Target, bacteriohemerythrin from Flexistipes: MAIYSWKPSLSVGIDEIDSQHKQLIKYINDLSEIIDRKASQEEVRKIFDALFDYTRNHFSLEEKLMEKHDYPLYEAHKKAHDNFCDKVIAFFEDYLKGKPVEEKLVTYLGTWLITHIAKDDKDYEPFMKSAIEKESKSKWYQTLIKKIWKK

Starting binder, a 90-residue minibinder: QDYSPEEIEALFDEAERRYRELDREIRRARRAGSRKNRRILRRNRRDRRLIRRFRRAFRRAGNLSPSERRDYAFLLWAFLYKARNTRFEQ

Co-folded model of the target and the binder:
């Protein structure tokens, strides 16, 4: 059974953001299930790679939209993202010291992402929903989405 | 995305450069000596030491898998994110 499930209550009313949240939830559940059944380290690494790529793209999309529409709590939201980065760096520091970090990282990422979706991202829903719905039909928004997902 | 060892080295260069530039900007600010700005400079000193430690580990490892190189790319993205999003007192 998945640890986390997408629910309509997690929606922030923005299709592209909700799609990214659904994909992030899927990767967290896949990673947890693979670790629970002691899948190979290569399988675990592939899911980490996908999760990290989506996290990076998600932060970028959210911050660009918040900046463009002058979201009042933009700096607090960026601070939450900054704190996430501090934790990632700390896990890698522990890794260099030879500490076992894999389960702690999965638990942290899962808890942080779900909490972030449910609280921090949800806080911008009333403000951004109208502005982003107008922008979602524009070439600018579609170009931004393509640019963020471009490798 | 696969990263070559050379691309990872370029990301290390970029992270070190961005932190040096941030420190330079803070030291040139009118409020360079403020408590907030001194706290940021201390954080940057710690982060720059960590970047150098990670760089040495990367070079010592030698024959990393593509997945391990992607881990370093994400680590370096995290450092760059912190540097880019730092607000200091002008």
């Amino acid at each position: 059974m998945a640890i986390y499930s997408w629910k309509p209550s997690l929606s922030v009313g923005i299709d592209e953001i909700d799609s990214q949240h659904k994909q992030l939830i899927k990767y967290i559940n896949d990673l947890s299930e693979i670790i629970d059944r002691k899948a190979s380290q290569e399988e675990v690494r592939k899911i980490f790679d996908a999760l990290f790529d989506y996290t990076r793209n998600h932060f970028s999309l959210e911050e660009k939209l918040m900046e463009k529409h002058d979201y009042p709590l933009y700096e607090a939201h960026k601070k939450a993202h900054d704190n996430f980065c501090d934790k990632v760096i700390a896990f890698f520091e522990d890794y260099l010291k030879g500490k076992p970090v894999e389960e702690k990282l999965v638990t942290y990422l899962g808890t942080w992402l779900i909490t972030h979706i449910a609280k921090d991202d949800k806080d911008y829903e009333p403000f951004m929903k109208s502005a982003i719905e107008k922008e979602s039909k524009s070439k600018w928004y579609q170009t931004l989405i393509k640019k963020i997902w471009k490798k | 995305q696969d990263y070559s060892p050379e691309e990872i080295e370029a990301l290390f260069d970029e992270a070190e450069r961005r932190y040096r530039e941030l420190d330079r900007e803070i030291r040139r600010a009118r409020r360079a000596g403020s408590r907030k700005n001194r706290r940021i400079l201390r954080r940057n000193r710690r982060d720059r030491r960590l970047i150098r430690r990670f760089r040495r580990a990367f070079r010592r490892a030698g024959n990393l898998s593509p997945s391990e190189r992607r881990d370093y790319a994400f680590l370096l993205w995290a450092f760059l994110y912190k540097a880019r999003n730092t607000r200091f007192e002008q």

All structures and binding effects here are computed predictions, not measurements.

## Design 1

The binder takes A to Y at position 78, in helix 3, and predicted affinity decreases relative to the starting reference. A78 rests against target C85 and I89, while the tyrosine also reaches F52, F84 and V88. Binder L50, S67 and W77 each lose a contact, suggesting that the ring disturbs the surrounding fit. A78 stays.

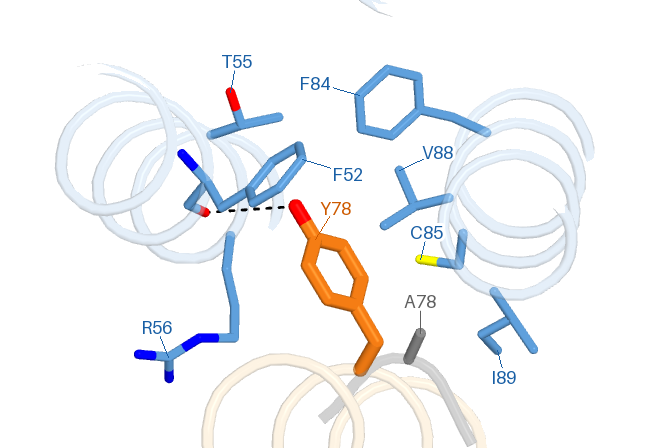
A to Y at position 78 near target F52, C85 and I89, with the old side chain gray, the new one orange and target residues blue. Dashes in these pictures mark polar contacts in a single prediction; the text follows the consensus of the predictions, so the two can differ.

## Design 2

With Y to F at position 3 and F to E at position 54, the binder is expected to bind far worse. No reliable pose emerges. In the reference, loop residue Y3 only grazes target R56, while F54 in helix 2 lies against F92, E93 and L96. An acid beside E93 and these hydrophobic residues is the likelier culprit, though it is not tested alone. Neither substitution is kept.

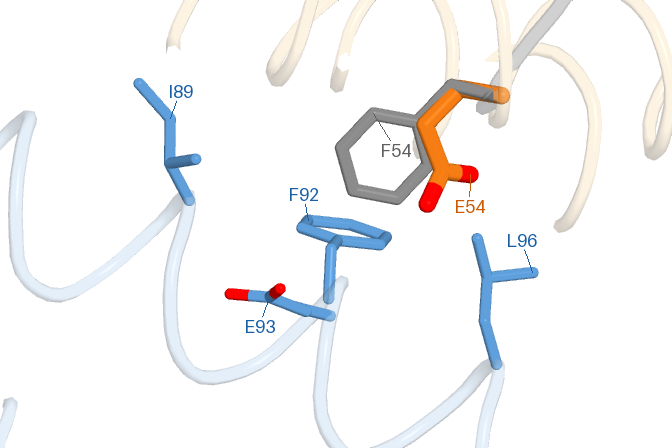
F to E at position 54, overlaid on the reference pose, with target F92, E93 and L96.

## Design 3

Substituting D to G at position 71, in helix 3, produces tighter predicted binding. The aspartate forms a salt bridge with target R45 and packs against F92, but also sits near the like charge of D49. Glycine just brushes F92, and binder R84 gains a salt bridge with target E63. Relief of crowding, and perhaps repulsion, may outweigh the lost bridge. This becomes the reference.

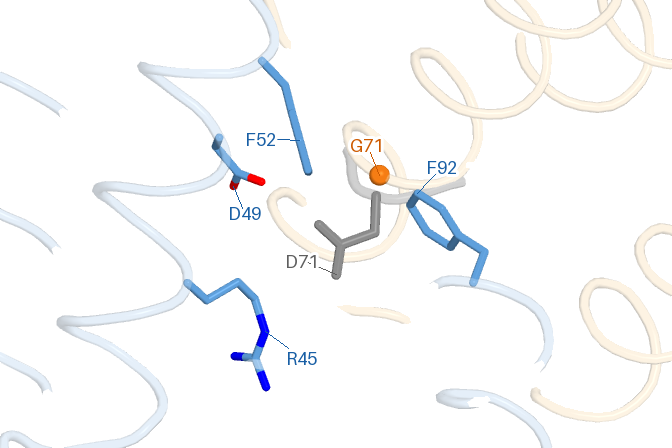
D to G at position 71, with target R45, D49 and F92.

## Design 4

This design combines Y to Q at position 3 with Y to S at position 81, and predicted affinity increases. Q3 has no lasting target contact. In helix 3, Y81 hydrogen-bonds to target E63 and the K78 backbone and packs against E63, H81, D82 and C85; serine makes only a hydrogen bond to K78. Elsewhere, binder K36 pairs with target E75, and binder F54 reaches I89. Losing bulk may let the helices settle, but neither substitution can be credited alone. Both enter the reference.

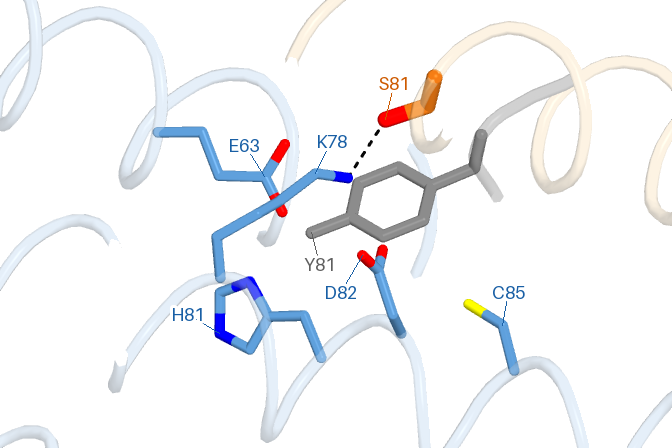
Y to S at position 81, with target E63, K78, H81, D82 and C85.

## Design 5

With E to K at position 68, in helix 3, the binder is expected to bind much worse. E68 only skims target F92, Y95 and L96. Lysine packs against Y95, but the binder shifts, and its K36 and Y72 lose hold of target E75 and F92. The acid may help set the pose, though its slight contacts do not show how. E68 stays.

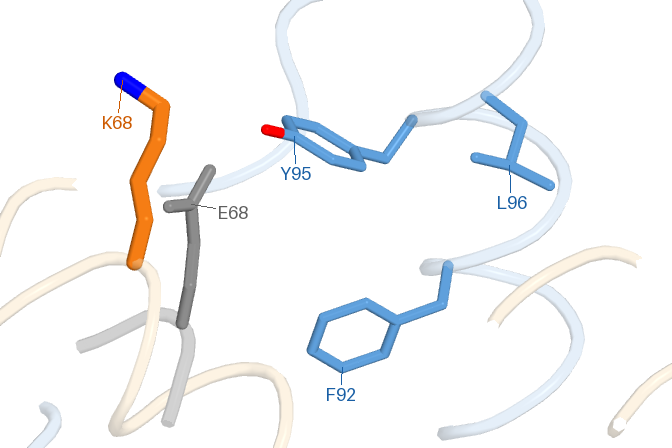
E to K at position 68, with target F92, Y95 and L96.

## Design 6

Substituting L to R at position 50, in helix 2, leaves predicted binding essentially unaltered. Leucine hardly reaches target E93. Arginine adds a salt bridge with D86, while binder F54 loses contact with target F92, so gain and loss may cancel. The reference is unchanged.

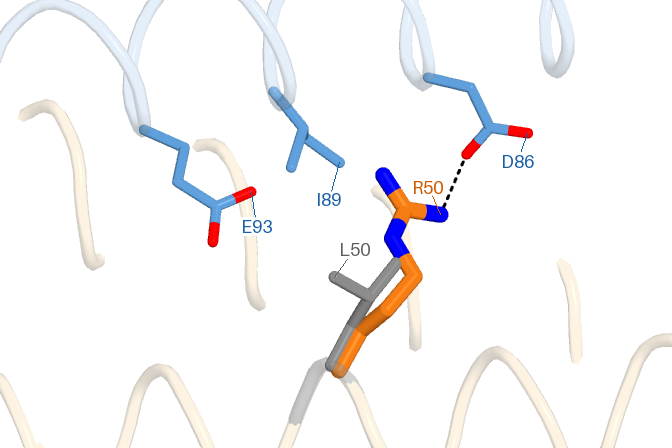
L to R at position 50, with target D86, I89 and E93.

## Design 7

The binder takes G to A at position 71, and predicted affinity drops sharply. The added methyl group presses against target F92, and the bridge from binder K36 to target E75 is lost. Both alanine and aspartate fare worse than glycine, suggesting that helix 3 has little room for a side chain here. G71 stays.

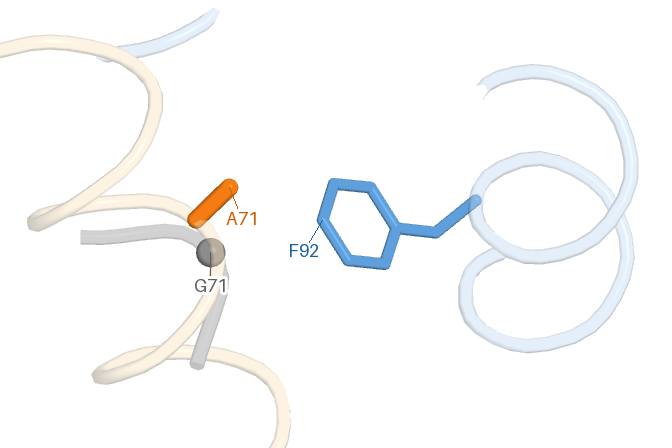
G to A at position 71, with target F92.

## Design 8

With F to V at position 54 and F to H at position 79, the binder is expected to bind far worse. It has no dependable pose. In the reference, F54 spans target I89, F92, E93 and L96, and F79 in helix 3 also covers I89. Valine is shorter and histidine more polar, so either could weaken this hydrophobic cluster. Both are dropped.

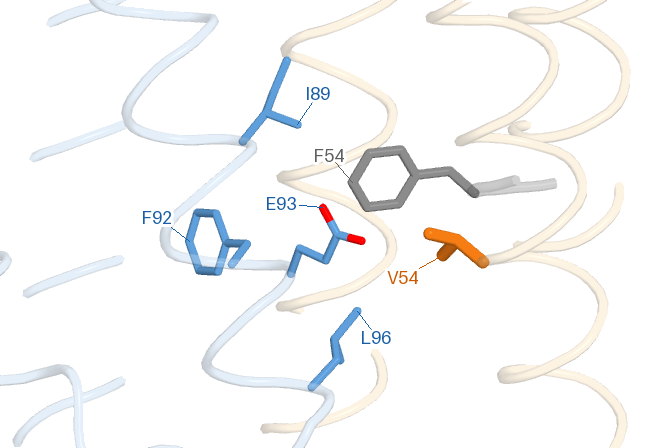
F to V at position 54, with target I89, F92, E93 and L96.

## Design 9

Substituting F to Y at position 54 produces much weaker predicted binding. Tyrosine hydrogen-bonds to target E93 and the I89 backbone and still packs against I89, but no longer against F92 or L96. The hydroxyl seems to draw the ring away from hydrophobic contacts worth more than the new bonds. F54 stays.

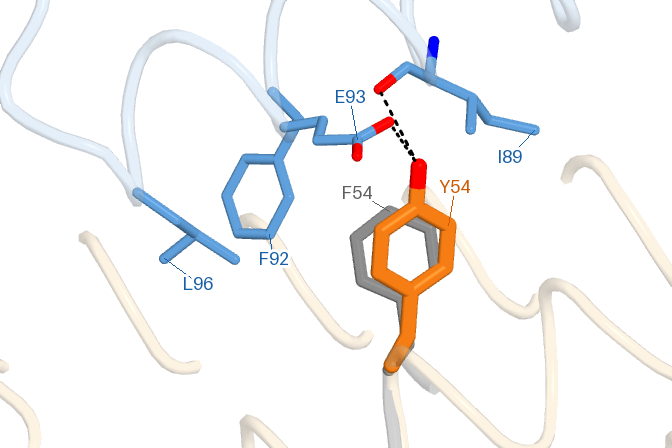
F to Y at position 54, with target I89, F92, E93 and L96.

## Design 10

This design pairs E to D at position 68 with K to H at position 82, both in helix 3, and predicted affinity decreases. D68 gains a salt bridge with target R45, plus a hydrogen bond and packing with Y95. H82 still lies against target D82 and hydrogen-bonds to it, but lacks the lysine's salt bridge with D86. That loss may matter, though the two effects cannot be separated. Neither substitution is kept.

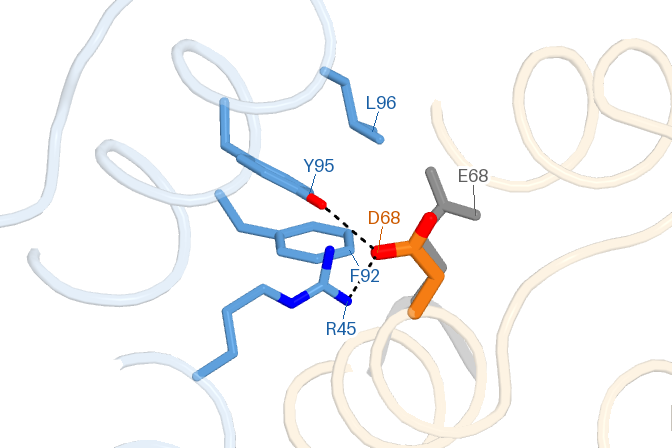
E to D at position 68, with target R45 and Y95.

## Design 11

With F to K at position 74 and L to F at position 75, the binder is expected to bind far worse. No convincing pose is found. In the reference, these helix 3 residues cover a largely hydrophobic surface: F74 meets target F52, R56, C85 and V88, and L75 meets I89 and F92. Lysine would bring a positive charge near R56, and phenylalanine may crowd the neighboring site. Both are dropped.

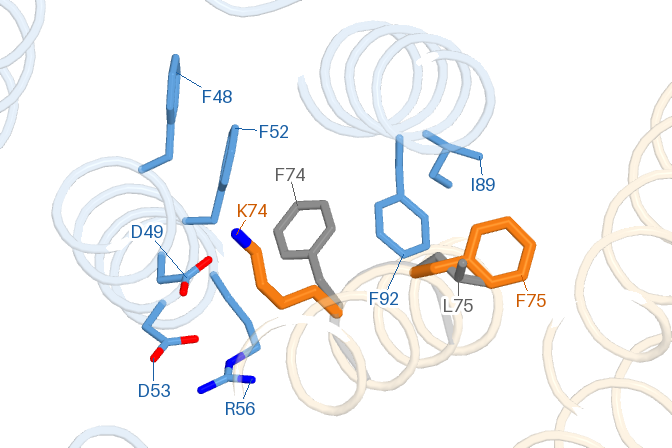
F to K at position 74 and L to F at position 75, overlaid on the reference pose, with target F52, R56, I89 and F92.

## Design 12

Combining G to A at position 71 with K to D at position 82 produces much weaker predicted binding. The pose becomes uncertain. Alanine beside target F92 is already costly alone. Aspartate replaces the lysine's bridge to target D86 with probable repulsion from D82 and D86, but its share of the loss is unknown. The reference stands.

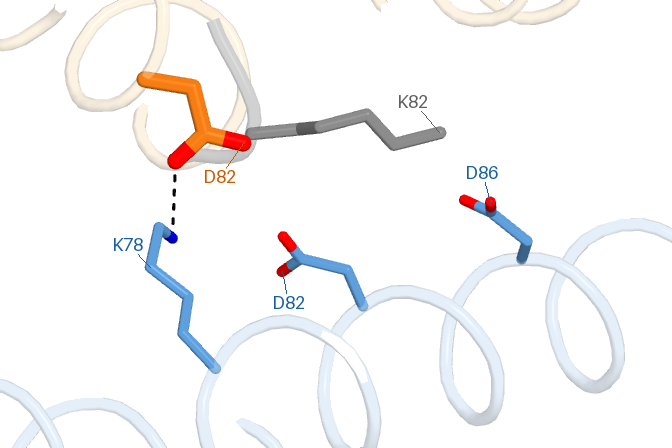
K to D at position 82, with target K78, D82 and D86.

## Design 13

The binder takes L to H at position 50 and N to S at position 85, and predicted affinity roughly matches the reference. Histidine makes no steady target contact, where leucine made little. Serine, in helix 3, rests against target K78 as asparagine does. Both positions appear peripheral, and neither substitution is adopted.

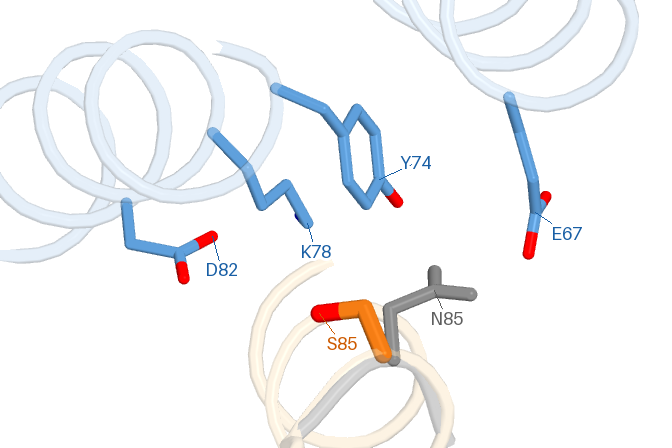
N to S at position 85, with target E67, Y74, K78 and D82.

## Design 14

With E to G at position 68, the binder is expected to bind much worse. Glycine gives up the light contacts with target F92, Y95 and L96. The pose moves, separating binder K36 from target E75 and binder F54 from I89. As with lysine, removing the acid accompanies a shift that local contacts do not explain. E68 stays.

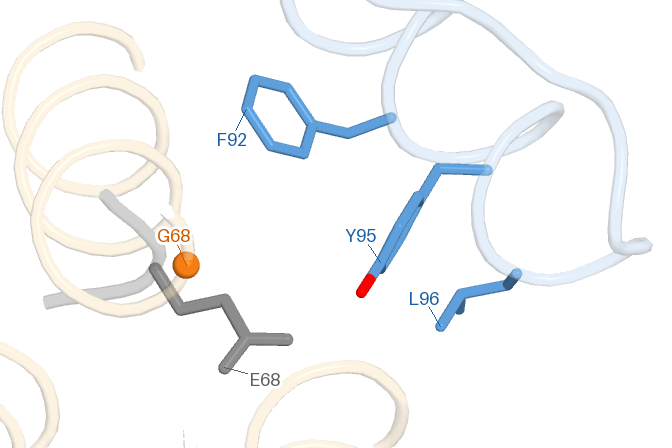
E to G at position 68, with target F92, Y95 and L96.

## Design 15

Combining R to N at position 53 with F to I at position 54 produces far weaker predicted binding. No trustworthy pose results. Asparagine cannot replace the arginine's salt bridge with target E93, and isoleucine lacks the broad ring that covers I89, F92 and L96. Either loss could unseat helix 2, and both substitutions are dropped.

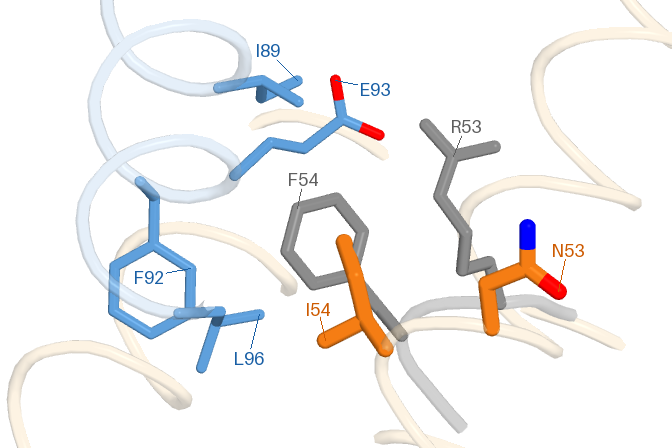
R to N at position 53 and F to I at position 54, with target I89, F92, E93 and L96.

## Design 16

This design pairs F to L at position 54 with R to G at position 70, and predicted affinity falls steeply. Leucine retains only target F92 from the ring's contacts, while glycine in helix 3 forfeits the arginine's salt bridge with D49. The binder shifts, and its R53 parts from target E93. Both substitutions plausibly contribute, and neither is kept.

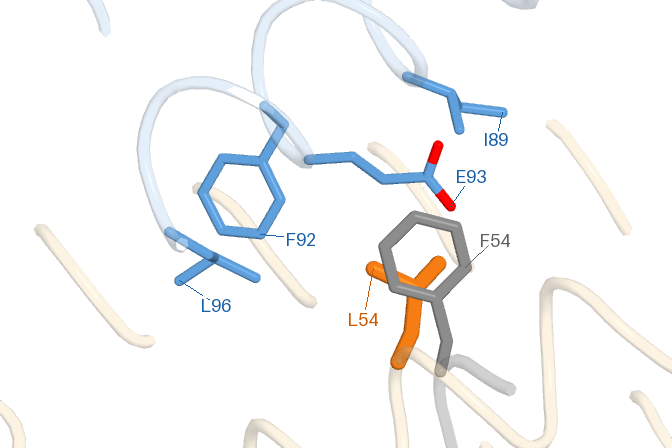
F to L at position 54, with target I89, F92, E93 and L96.

## Design 17

With N to K at position 85, the binder is expected to bind about the same. Lysine keeps the contact with target K78 and adds salt bridges with E63 and E67, but approaches the like charge of K64. Repulsion and solvent exposure may offset the new pairs. N85 stays.

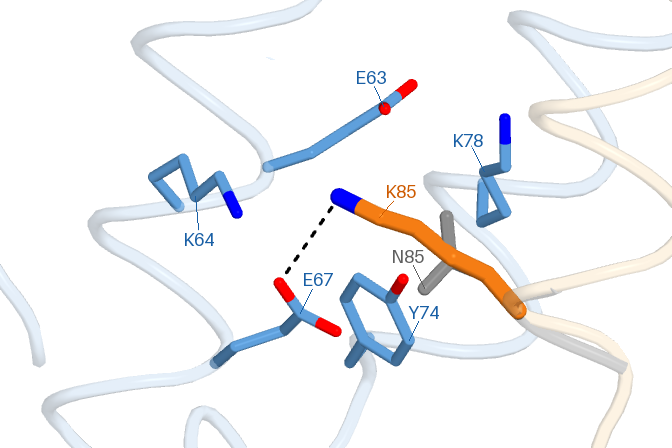
N to K at position 85, with target E63, K64, E67 and K78.

## Design 18

Substituting L to I at position 75 leaves predicted binding about level. Both side chains pack against target I89 and F92, so similar size and hydrophobicity seem sufficient. L75 stays.

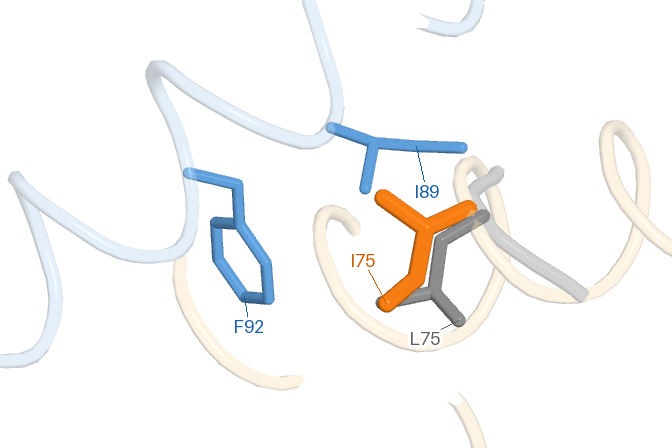
L to I at position 75, with target I89 and F92.

## What the predictions favor

Design 4 is the best overall, with a confidently modelled interface and far better predicted binding than the start. It carries Y to Q at position 3, D to G at position 71 and Y to S at position 81.

Final binder: QDQSPEEIEALFDEAERRYRELDREIRRARRAGSRKNRRILRRNRRDRRLIRRFRRAFRRAGNLSPSERRGYAFLLWAFLSKARNTRFEQ

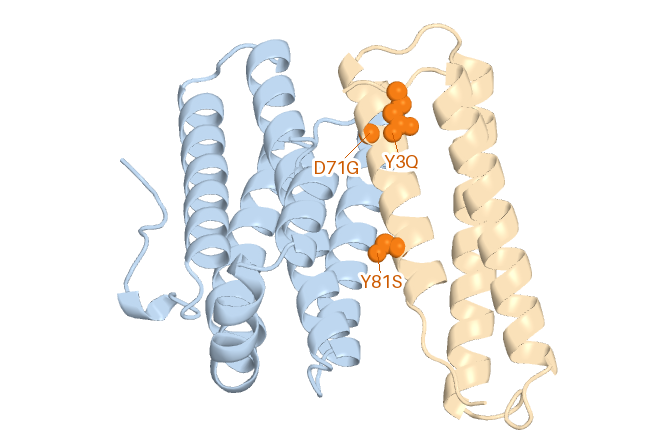
The final complex, with the target pale blue, the binder pale orange and side chains that differ from the start as orange spheres.

The predictions favor hydrophobic coverage of target F52, C85, V88, I89, F92 and L96, supplied by binder F54, F74, L75, W77 and F79. Every replacement of F54 fares far worse, although only tyrosine is tested alone. Position 75 accepts leucine or isoleucine. Close to the target, small residues are preferred: glycine at binder position 71 and alanine at 78. Serine at 81 also suits, with the caveat that it arrives together with Q3.

Around this core, binder R53, R70 and K82 pair with target E93, D49 and D86. Designs that replace them lose predicted affinity, always alongside another substitution. Binder E68 is worth keeping despite its sparse contacts, while positions 50 and 85 tolerate variation without gain. The models argue against adding bulk at 71 or 78, removing the acid at 68, and trading hydrophobic packing for extra polar contacts.